The target was a sigma-70 family RNA polymerase sigma factor from Clostridium; the sequence shown may be one domain of it.

Target sequence: MSSRIKDKKIENIVSMYYADMQNAEAYESKVRYYNENKHRMKRDFTKEIQDIKEIVSEIRFKNKHLEEIINSLAPEEKKYVELKYKCKFSVTQIEDKMYIKDRSYYRIRKKILNHLDSALYLN

The binder was a nanobody, numbered sequentially along the chain shown.

Starting nanobody sequence: QVQLQESGGGLVQAGGSLRLSCAASGRPLKLYAMGWFRQAPGKEREFVTAISQLGFSTNYADSVKGRFTISRDNAKNTAYLQMNSLKPEDTAVYYCAGGLLAGSPDPDSYSYWGQGTQVTVSS

Predicted structure:
């Protein structure tokens, strides 16, 4: 597998991680909505809440390993990963927000992609 | 791991209807967002529609809006694709897919795939 193809695969994996975690958060917000409104609506939401908890548990369990890897990154590297893959900022926007230039940007990117490659056993 | 099996394909005249089923085994379907994709000979796989884990949201390709309806019955561990007003260009192998990200038109968002069912629409 070429380095460029592997890098894109890793980037997709990280992007999907943040999308999955946002989906889990949306479901957790739904639980709060049910709890806050159950008396007004005069309904028992116990089954719906339990189903949501099972869905959230599945999402978080499947993403647990990647979460641990991301949480182990140095603070600047963690900030890069969030800006790039969660917020989806451009190179220029990330450089501005991190107070770095191209050389530091691509050094950080390369270091992160190599770390993720090794930790995920994509070889 | 969830296993998915499509059924309900066949030959139908233009203007007709078919209902496809996607039965899940091994794990509860409610844990997964479900998608339908199709592939005609010599063409790339194409997104058709998707539905979230509990059915709160759906997404439809423009080419099928108003004609196709995705649904799910989590108690029966089955997702459905109702196809109405069928056209010859709907002819394809139809695949159901399961993933954690709701509503995604991207096949890379789906981890589990059925083997496909042939739908042929004659003029």
């Amino acid at each position: 597998m070429s380095s460029r193809i592997k890098d894109k695969k890793i980037e997709n994996i990280v992007s999907m991680y943040y999308a999955d975690m946002q989906n889990a958060e949306a479901y957790e917000s739904k639980v709060r909505y049910y709890n806050e409104n159950k008396h007004r609506m005069k309904r028992d939401f116990t089954k719906e809440i339990q189903d949501i908890k099972e869905i959230v548990s599945e999402i978080r369990f499947k993403n647990k390993h990647l979460e641990e890897i991301i949480n182990s990154l140095a603070p600047e590297e963690k900030k890069y990963v969030e800006l790039k893959y969660k917020c989806k900022f451009s190179v220029t926007q990330i450089e501005d927000k991190m107070y770095i230039k191209d050389r530091s940007y691509y050094r950080i990117r390369k270091k992160i992609l190599n770390h993720l490659d090794s930790a995920l056993y994509l070889n | 791991q969830v296993q998915l099996q499509e059924s309900g394909g066949g030959l139908v005249q233009a203007g007709g209807s078919l209902r496809l089923s996607c039965a899940a085994s091994g794990r509860p379907l409610k844990l997964y967002a479900m998608g339908w994709f199709r592939q005609a000979p010599g063409k790339e796989r194409e997104f058709v529609t998707a539905i979230s884990q509990l059915g709160f949201s759906t997404n439809y390709a423009d080419s099928v809006k108003g004609r196709f309806t995705i649904s799910r019955d989590n108690a029966k561990n089955t997702a459905y694709l109702q196809m109405n007003s069928l056209k010859p260009e709907d002819t394809a192998v139809y695949y159901c897919a399961g993933g954690l990200l709701a509503g995604s038109p991207d096949p890379d968002s789906y981890s589990y795939w059925g083997q496909g069912t042939q739908v042929t629409v004659s003029s």

Every structure and every effect on binding described here was computed by a prediction model, not measured, and is best read as a reasonable guess.

## Mutant 1: Phe56 to Trp

The first substitution replaced Phe56, in the nanobody's CDR2 loop, with Trp. In the starting design, which was also the first working design, the Phe56 ring lay against the target's Lys30 and made no other notable contact.

The change was predicted to be advantageous, and Trp56 was carried forward. In the model, the new side chain reached the target's Tyr27 and Ile52 as well as Lys30. Elsewhere, the binder's Leu100 gained a contact with the target's Asp20. A likely reason is size: Trp offers a larger aromatic surface than Phe, enough to cover several neighbors at once.

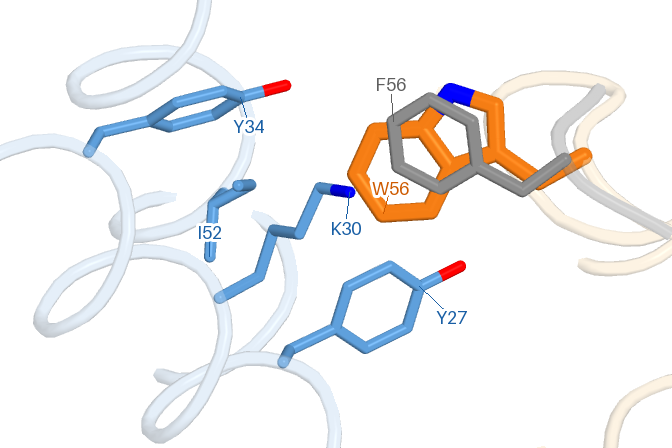
Close-up of Phe56 to Trp, with the old side chain in gray, the new one in orange, and the target's Tyr27, Lys30, Tyr34 and Ile52 in blue. Only one of the repeated predictions is pictured each time, with dashes for its possible hydrogen bonds; the text follows the consensus of the predictions, so the two can differ.

## Mutant 2: Gln53 to Ile with Asp108 to Tyr

Two substitutions were made together on the working design. Gln53, in CDR2, hydrogen-bonded to the target's Tyr27 and also lay against Tyr27 and Ile55. Asp108, in CDR3, made only slight contact with the target's Met16. Ile took the first position and Tyr the second.

The pair was predicted to be strongly damaging, so both original residues stayed. The model gave no trustworthy placement for this mutant, which leaves no new contacts to describe. Ile cannot form the side-chain hydrogen bond that Gln53 made, and that may have contributed, but the result belongs to the pair and cannot be divided between them.

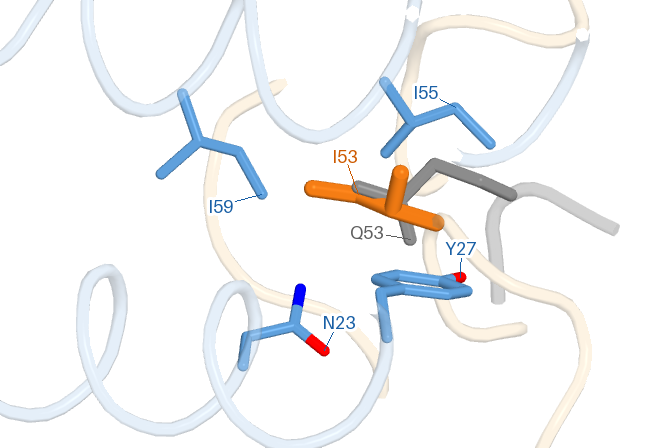
Close-up of Gln53 to Ile, laid onto the earlier design's pose, with the target's Asn23, Tyr27, Ile55 and Ile59.

## Mutant 3: Leu31 to Tyr

Leu31 sat in CDR1, where it nestled against two acidic residues of the target, Glu54 and Glu58. Here it was exchanged for Tyr, which is larger, aromatic and carries a hydroxyl group.

The model expected this to be severely damaging, and Leu31 was kept. Tyr31 still touched the target's Glu54 but no longer Glu58. Two hydrogen bonds made by other binder residues also vanished: Tyr32 to the target's Glu58, and Tyr112 to the target's Lys62. The bulkier ring probably fitted poorly in the space that Leu had filled, disturbing its surroundings.

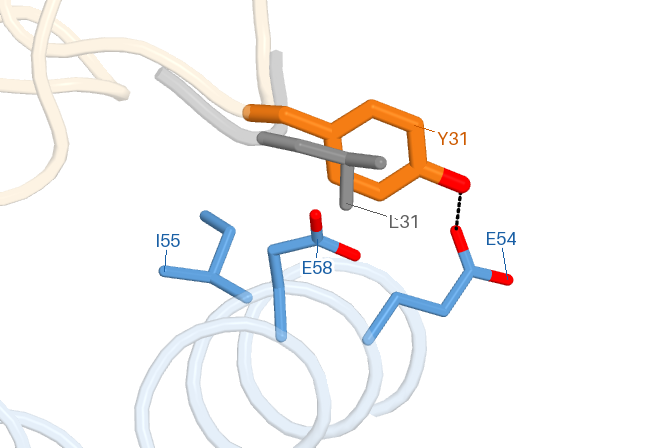
Close-up of Leu31 to Tyr, with the target's Glu54, Ile55 and Glu58.

## Mutant 4: Tyr112 to Trp

Tyr112, near the end of CDR3, hydrogen-bonded to the target's Lys62. The substitution put Trp there, keeping an aromatic side chain but making it larger and removing the hydroxyl.

Far from being tolerated, the swap was predicted to be highly damaging, and the working design kept Tyr112. No reliable pose was obtained, so the fate of the Lys62 contact is unknown. The loss of the hydroxyl is a plausible cause, since an aromatic ring alone evidently did not suffice in the prediction.

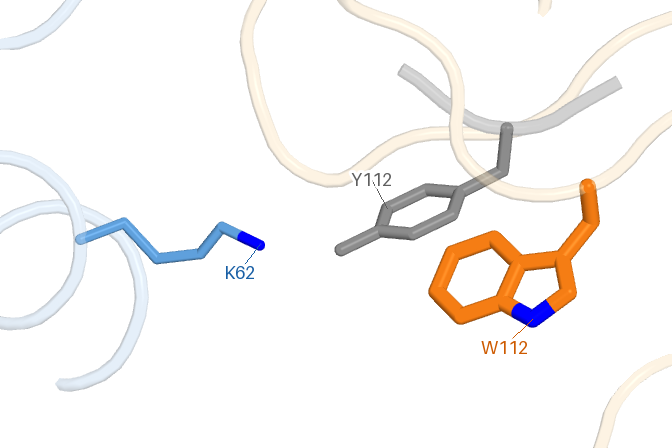
Close-up of Tyr112 to Trp, with the target's Lys62.

## Mutant 5: Gln53 to Trp with Tyr112 to Ile

This mutant again combined two substitutions. Gln53, with its hydrogen bond to the target's Tyr27 and its contacts with Tyr27 and Ile55, became Trp. Tyr112, the partner of the target's Lys62, became Ile.

Together they were predicted to be strongly damaging, and neither was adopted. The model could not place the mutant with confidence. Ile has no polar group with which to replace the Tyr112 hydrogen bond, which may explain part of the loss. The contribution of Trp53 remains unresolved, because it was never tried without Ile112.

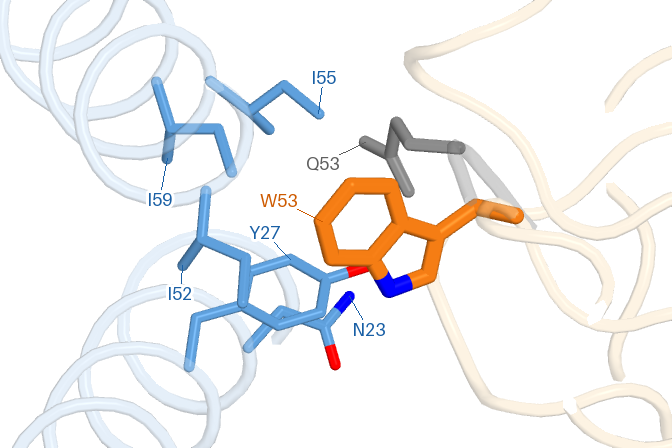
Close-up of Gln53 to Trp, with the target's Asn23, Tyr27, Ile52, Ile55 and Ile59.

## Mutant 6: Tyr32 to Pro

Tyr32 belonged to CDR1, beside Leu31. It both hydrogen-bonded to the target's Glu58 and rested against it. Pro, the replacement, is small and rigid, with neither an aromatic ring nor a hydroxyl.

A heavily damaging effect was predicted, and Tyr32 remained in the working design. There was no dependable pose from which to read new contacts. The simplest inference is that Pro could supply neither part of the Tyr32 interaction with Glu58.

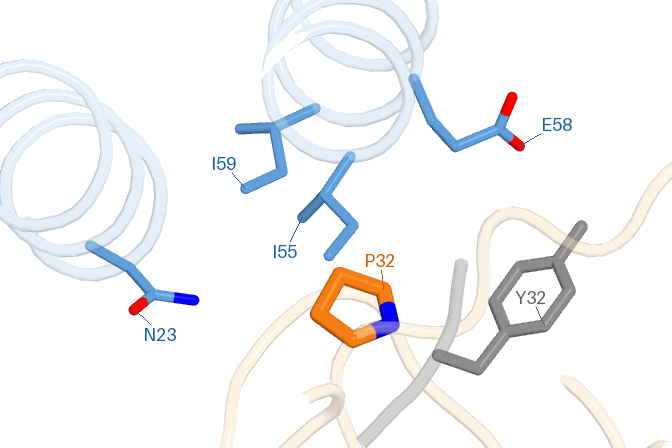
Close-up of Tyr32 to Pro, laid onto the earlier design's pose, with the target's Asn23, Ile55, Glu58 and Ile59.

## Mutant 7: Gln53 to Glu

Gln53 was varied once more, this time alone. Glu is nearly the same size as Gln but swaps its neutral amide for a negative charge. The residue being replaced still hydrogen-bonded to the target's Tyr27 and touched Tyr27 and Ile55.

Despite the similar shape, the substitution was predicted to be very damaging, and Gln53 was retained. The new side chain could not be placed confidently. Charge is the likeliest culprit: the target carries several acidic residues in this region, including Asp51 and Glu54, which would not welcome another negative group.

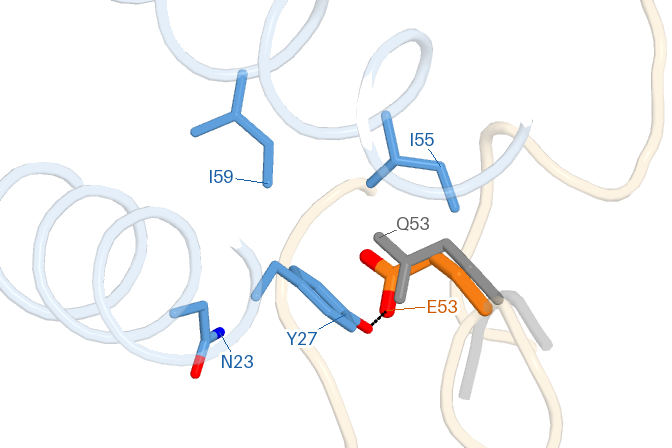
Close-up of Gln53 to Glu, with the target's Asn23, Tyr27, Ile55 and Ile59.

## Mutant 8: Leu101 to Gln

Leu101, in CDR3, lay against the target's Ala19, a small nonpolar residue. Gln is of comparable size but ends in a polar amide.

This substitution was predicted to be advantageous, and Gln101 joined Trp56 in the working design. Gln101 kept the contact with the target's Ala19, and also touched and hydrogen-bonded to Asp20. The benefit probably came from polarity, as Gln could satisfy the neighboring acidic residue in a way that Leu could not.

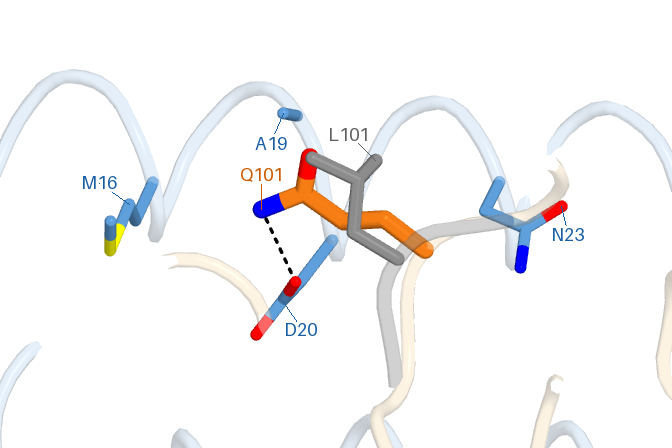
Close-up of Leu101 to Gln, with the target's Met16, Ala19, Asp20 and Asn23.

## Mutant 9: Leu54 to Phe

Leu54, in CDR2, was in contact with the target's Asp51 and Ile55. Phe is also hydrophobic, but larger and aromatic.

The model judged the change strongly damaging, so Leu54 stayed in place. It offered no convincing arrangement for the mutant, and the contacts therefore cannot explain the result directly. Excess size is a reasonable guess, since hydrophobic character was preserved.

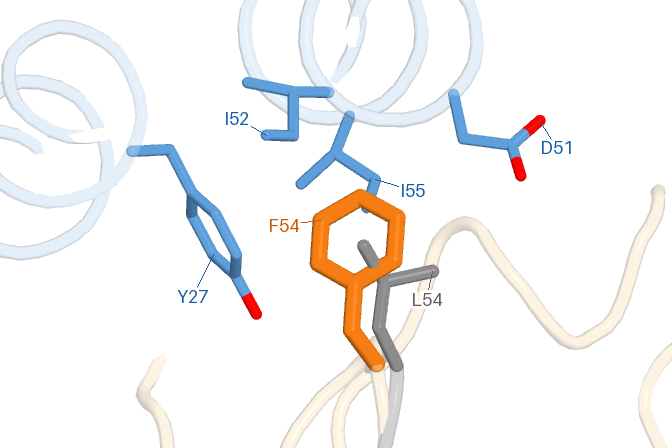
Close-up of Leu54 to Phe, laid onto the earlier design's pose, with the target's Tyr27, Asp51, Ile52 and Ile55.

## Mutant 10: Asp108 to Lys

In the working design of this stage, Asp108 in CDR3 hydrogen-bonded to the target's Asn12. Lys reversed its charge and lengthened its side chain.

The substitution was predicted to be tolerated, with binding about the same as before. It brought no clear gain, so Asp108 was kept. Lys108 lost the hydrogen bond but lay against the same Asn12. Because Asn is uncharged, reversing the charge opposite it may have cost little.

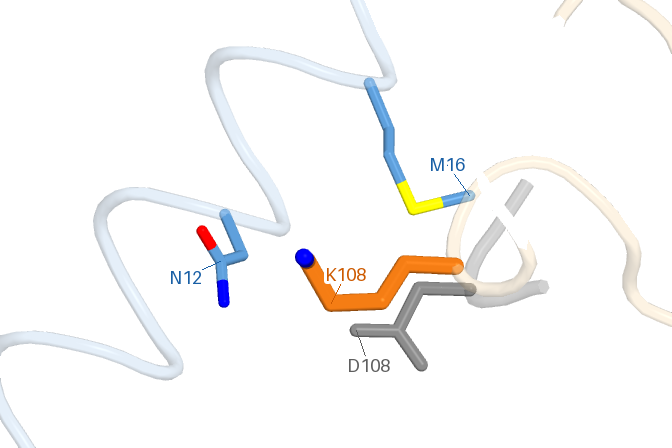
Close-up of Asp108 to Lys, with the target's Asn12 and Met16.

## Mutant 11: Leu31 to Asn

Leu31 in CDR1, still lying against the target's Glu54 and Glu58, was now replaced by Asn, which is somewhat similar in size but polar.

The prediction was again severe damage, and the working design did not change. No new contacts could be assigned, for want of a trustworthy pose. Asn lacks the greasy surface of Leu, and the loss of that surface is a probable reason.

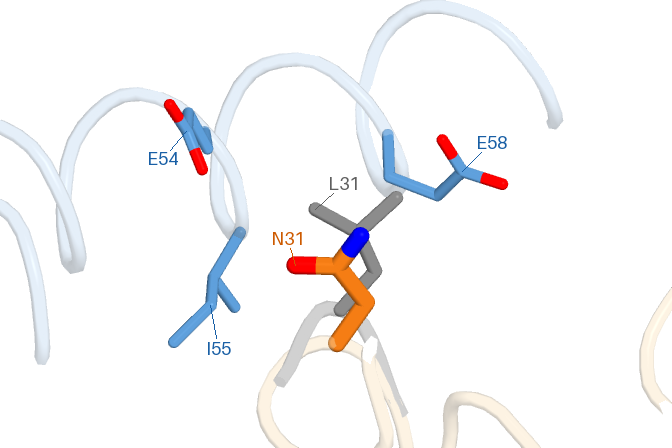
Close-up of Leu31 to Asn, with the target's Glu54, Ile55 and Glu58.

## Mutant 12: Ser52 to Gly with Ser109 to Gly

Two serines were changed to Gly together. Ser52, in CDR2, only grazed the target's Tyr27; Ser109, in CDR3, made similarly light contact with Met16.

The pair was predicted to be advantageous, and both glycines entered the working design. Their own contacts stayed as slight as before. The differences lay in neighboring binder residues: Gln53 gained a hydrogen bond to the target's Asn23, Asp108 now also touched Asn12, and Leu54 lost its contact with Asp51. Gly gives a backbone more freedom, which may have let these neighbors settle differently. Which Gly mattered more cannot be told.

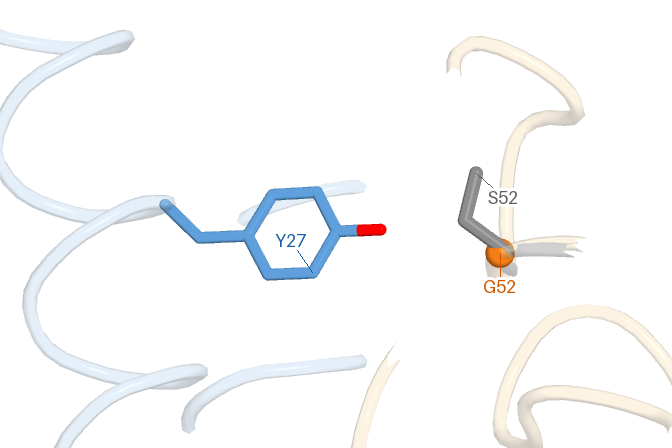
Close-up of Ser52 to Gly, with the target's Tyr27.

## Mutant 13: Leu31 to Met

A third substitution at Leu31 introduced Met, another hydrophobic residue, but unbranched and more flexible. Leu31 still contacted the target's Glu54 and Glu58.

Even this conservative change was predicted to be strongly damaging, and Leu31 was retained. Met31 kept both contacts and added one with the target's Ile55, while the binder's Lys30 gained contact with Asp51. Those gains do not explain the result. The losses may: Tyr32 no longer touched or hydrogen-bonded to the target's Glu58, and Leu100 came away from Asp20. Perhaps the different shape of Met unsettled the residues around it.

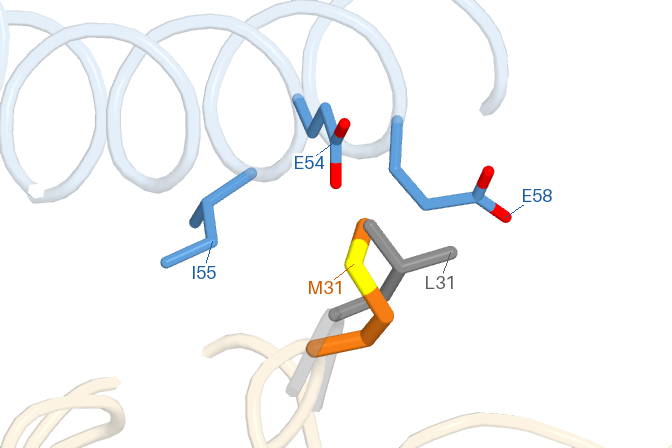
Close-up of Leu31 to Met, with the target's Glu54, Ile55 and Glu58.

## Mutant 14: Gln101 to Leu

This substitution returned position 101 to its original Leu, now in the company of Trp56, Gly52 and Gly109. Gln101 touched the target's Ala19 and Asp20 and hydrogen-bonded to Asp20.

The reversal was predicted to be markedly damaging, so Gln101 stayed. Leu101 touched only Ala19. The binder's Gln53 also lost its hydrogen bond to the target's Asn23, although Lys30 gained contact with Asp51. The likely reason mirrors the earlier exchange: Leu has no polar group to offer Asp20.

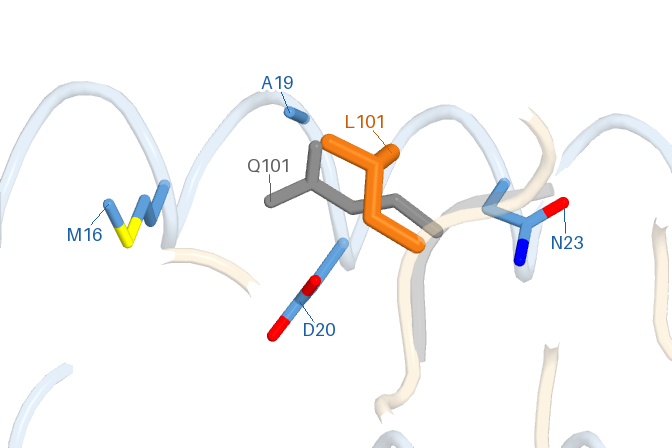
Close-up of Gln101 to Leu, with the target's Met16, Ala19, Asp20 and Asn23.

## Mutant 15: Tyr32 to Arg with Trp56 to Tyr

Here Tyr32, which touched and hydrogen-bonded to the target's Glu58, became Arg. At the same time Trp56, spread over the target's Tyr27, Lys30 and Ile52, became the smaller aromatic Tyr.

The combination was predicted to be severely damaging, and neither substitution was kept. Without a confident pose, the contacts shed no light on why. Tyr56 would offer less surface than Trp, a possible factor, but the two effects cannot be separated.

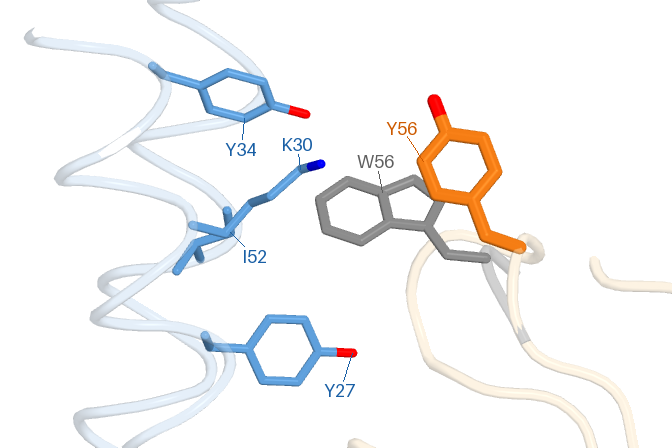
Close-up of Trp56 to Tyr, laid onto the earlier design's pose, with the target's Tyr27, Lys30, Tyr34 and Ile52.

## The overall best design

The best design was the one carrying Gly52, Trp56, Gln101 and Gly109. Its binding was predicted to be far better than that of the starting nanobody.

Final nanobody sequence: QVQLQESGGGLVQAGGSLRLSCAASGRPLKLYAMGWFRQAPGKEREFVTAIGQLGWSTNYADSVKGRFTISRDNAKNTAYLQMNSLKPEDTAVYYCAGGLQAGSPDPDGYSYWGQGTQVTVSS

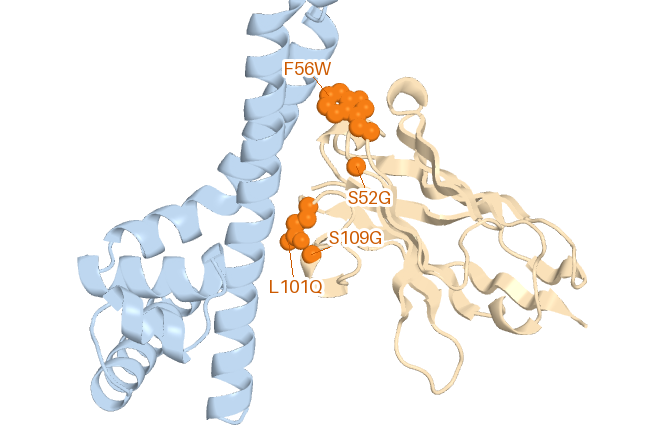
The whole final complex, with the target in pale blue, the binder in pale orange, and the side chains that differ from the start shown as orange spheres.

## What this target wants from a binder

The predictions favored a close fit to the target's helices, with polar groups placed where they had partners. In CDR1, position 31 called for Leu: Tyr, Asn and Met were all predicted to be strongly damaging. Position 32 favored Tyr beside the target's Glu58; Pro failed alone, and Arg only as part of a pair. Arg27 and Lys30 formed modelled salt bridges with the target's acidic residues, Arg27 with Glu58 and Lys30 with Asp51 and Glu54. Neither was varied, but keeping their positive charge seems prudent.

In CDR2, position 53 favored the neutral, polar Gln. Glu was damaging by itself, whereas Ile and Trp were tested only in pairs. Position 54 favored Leu over the larger Phe, and position 56 a broad aromatic residue, with Trp better than Phe.

In CDR3, position 101 favored Gln, whose advantage over Leu appeared in both directions of exchange. Tyr suited position 112, near the target's Lys62; Trp failed there alone, Ile only in a pair. Position 108 was more forgiving, accepting Asp or Lys. Gly at 52 and 109 helped as a pair, with the credit undivided.

The predictions therefore advise against added negative charge at position 53, extra bulk at 31 or 54, and the loss of polar groups facing Asp20 or Lys62.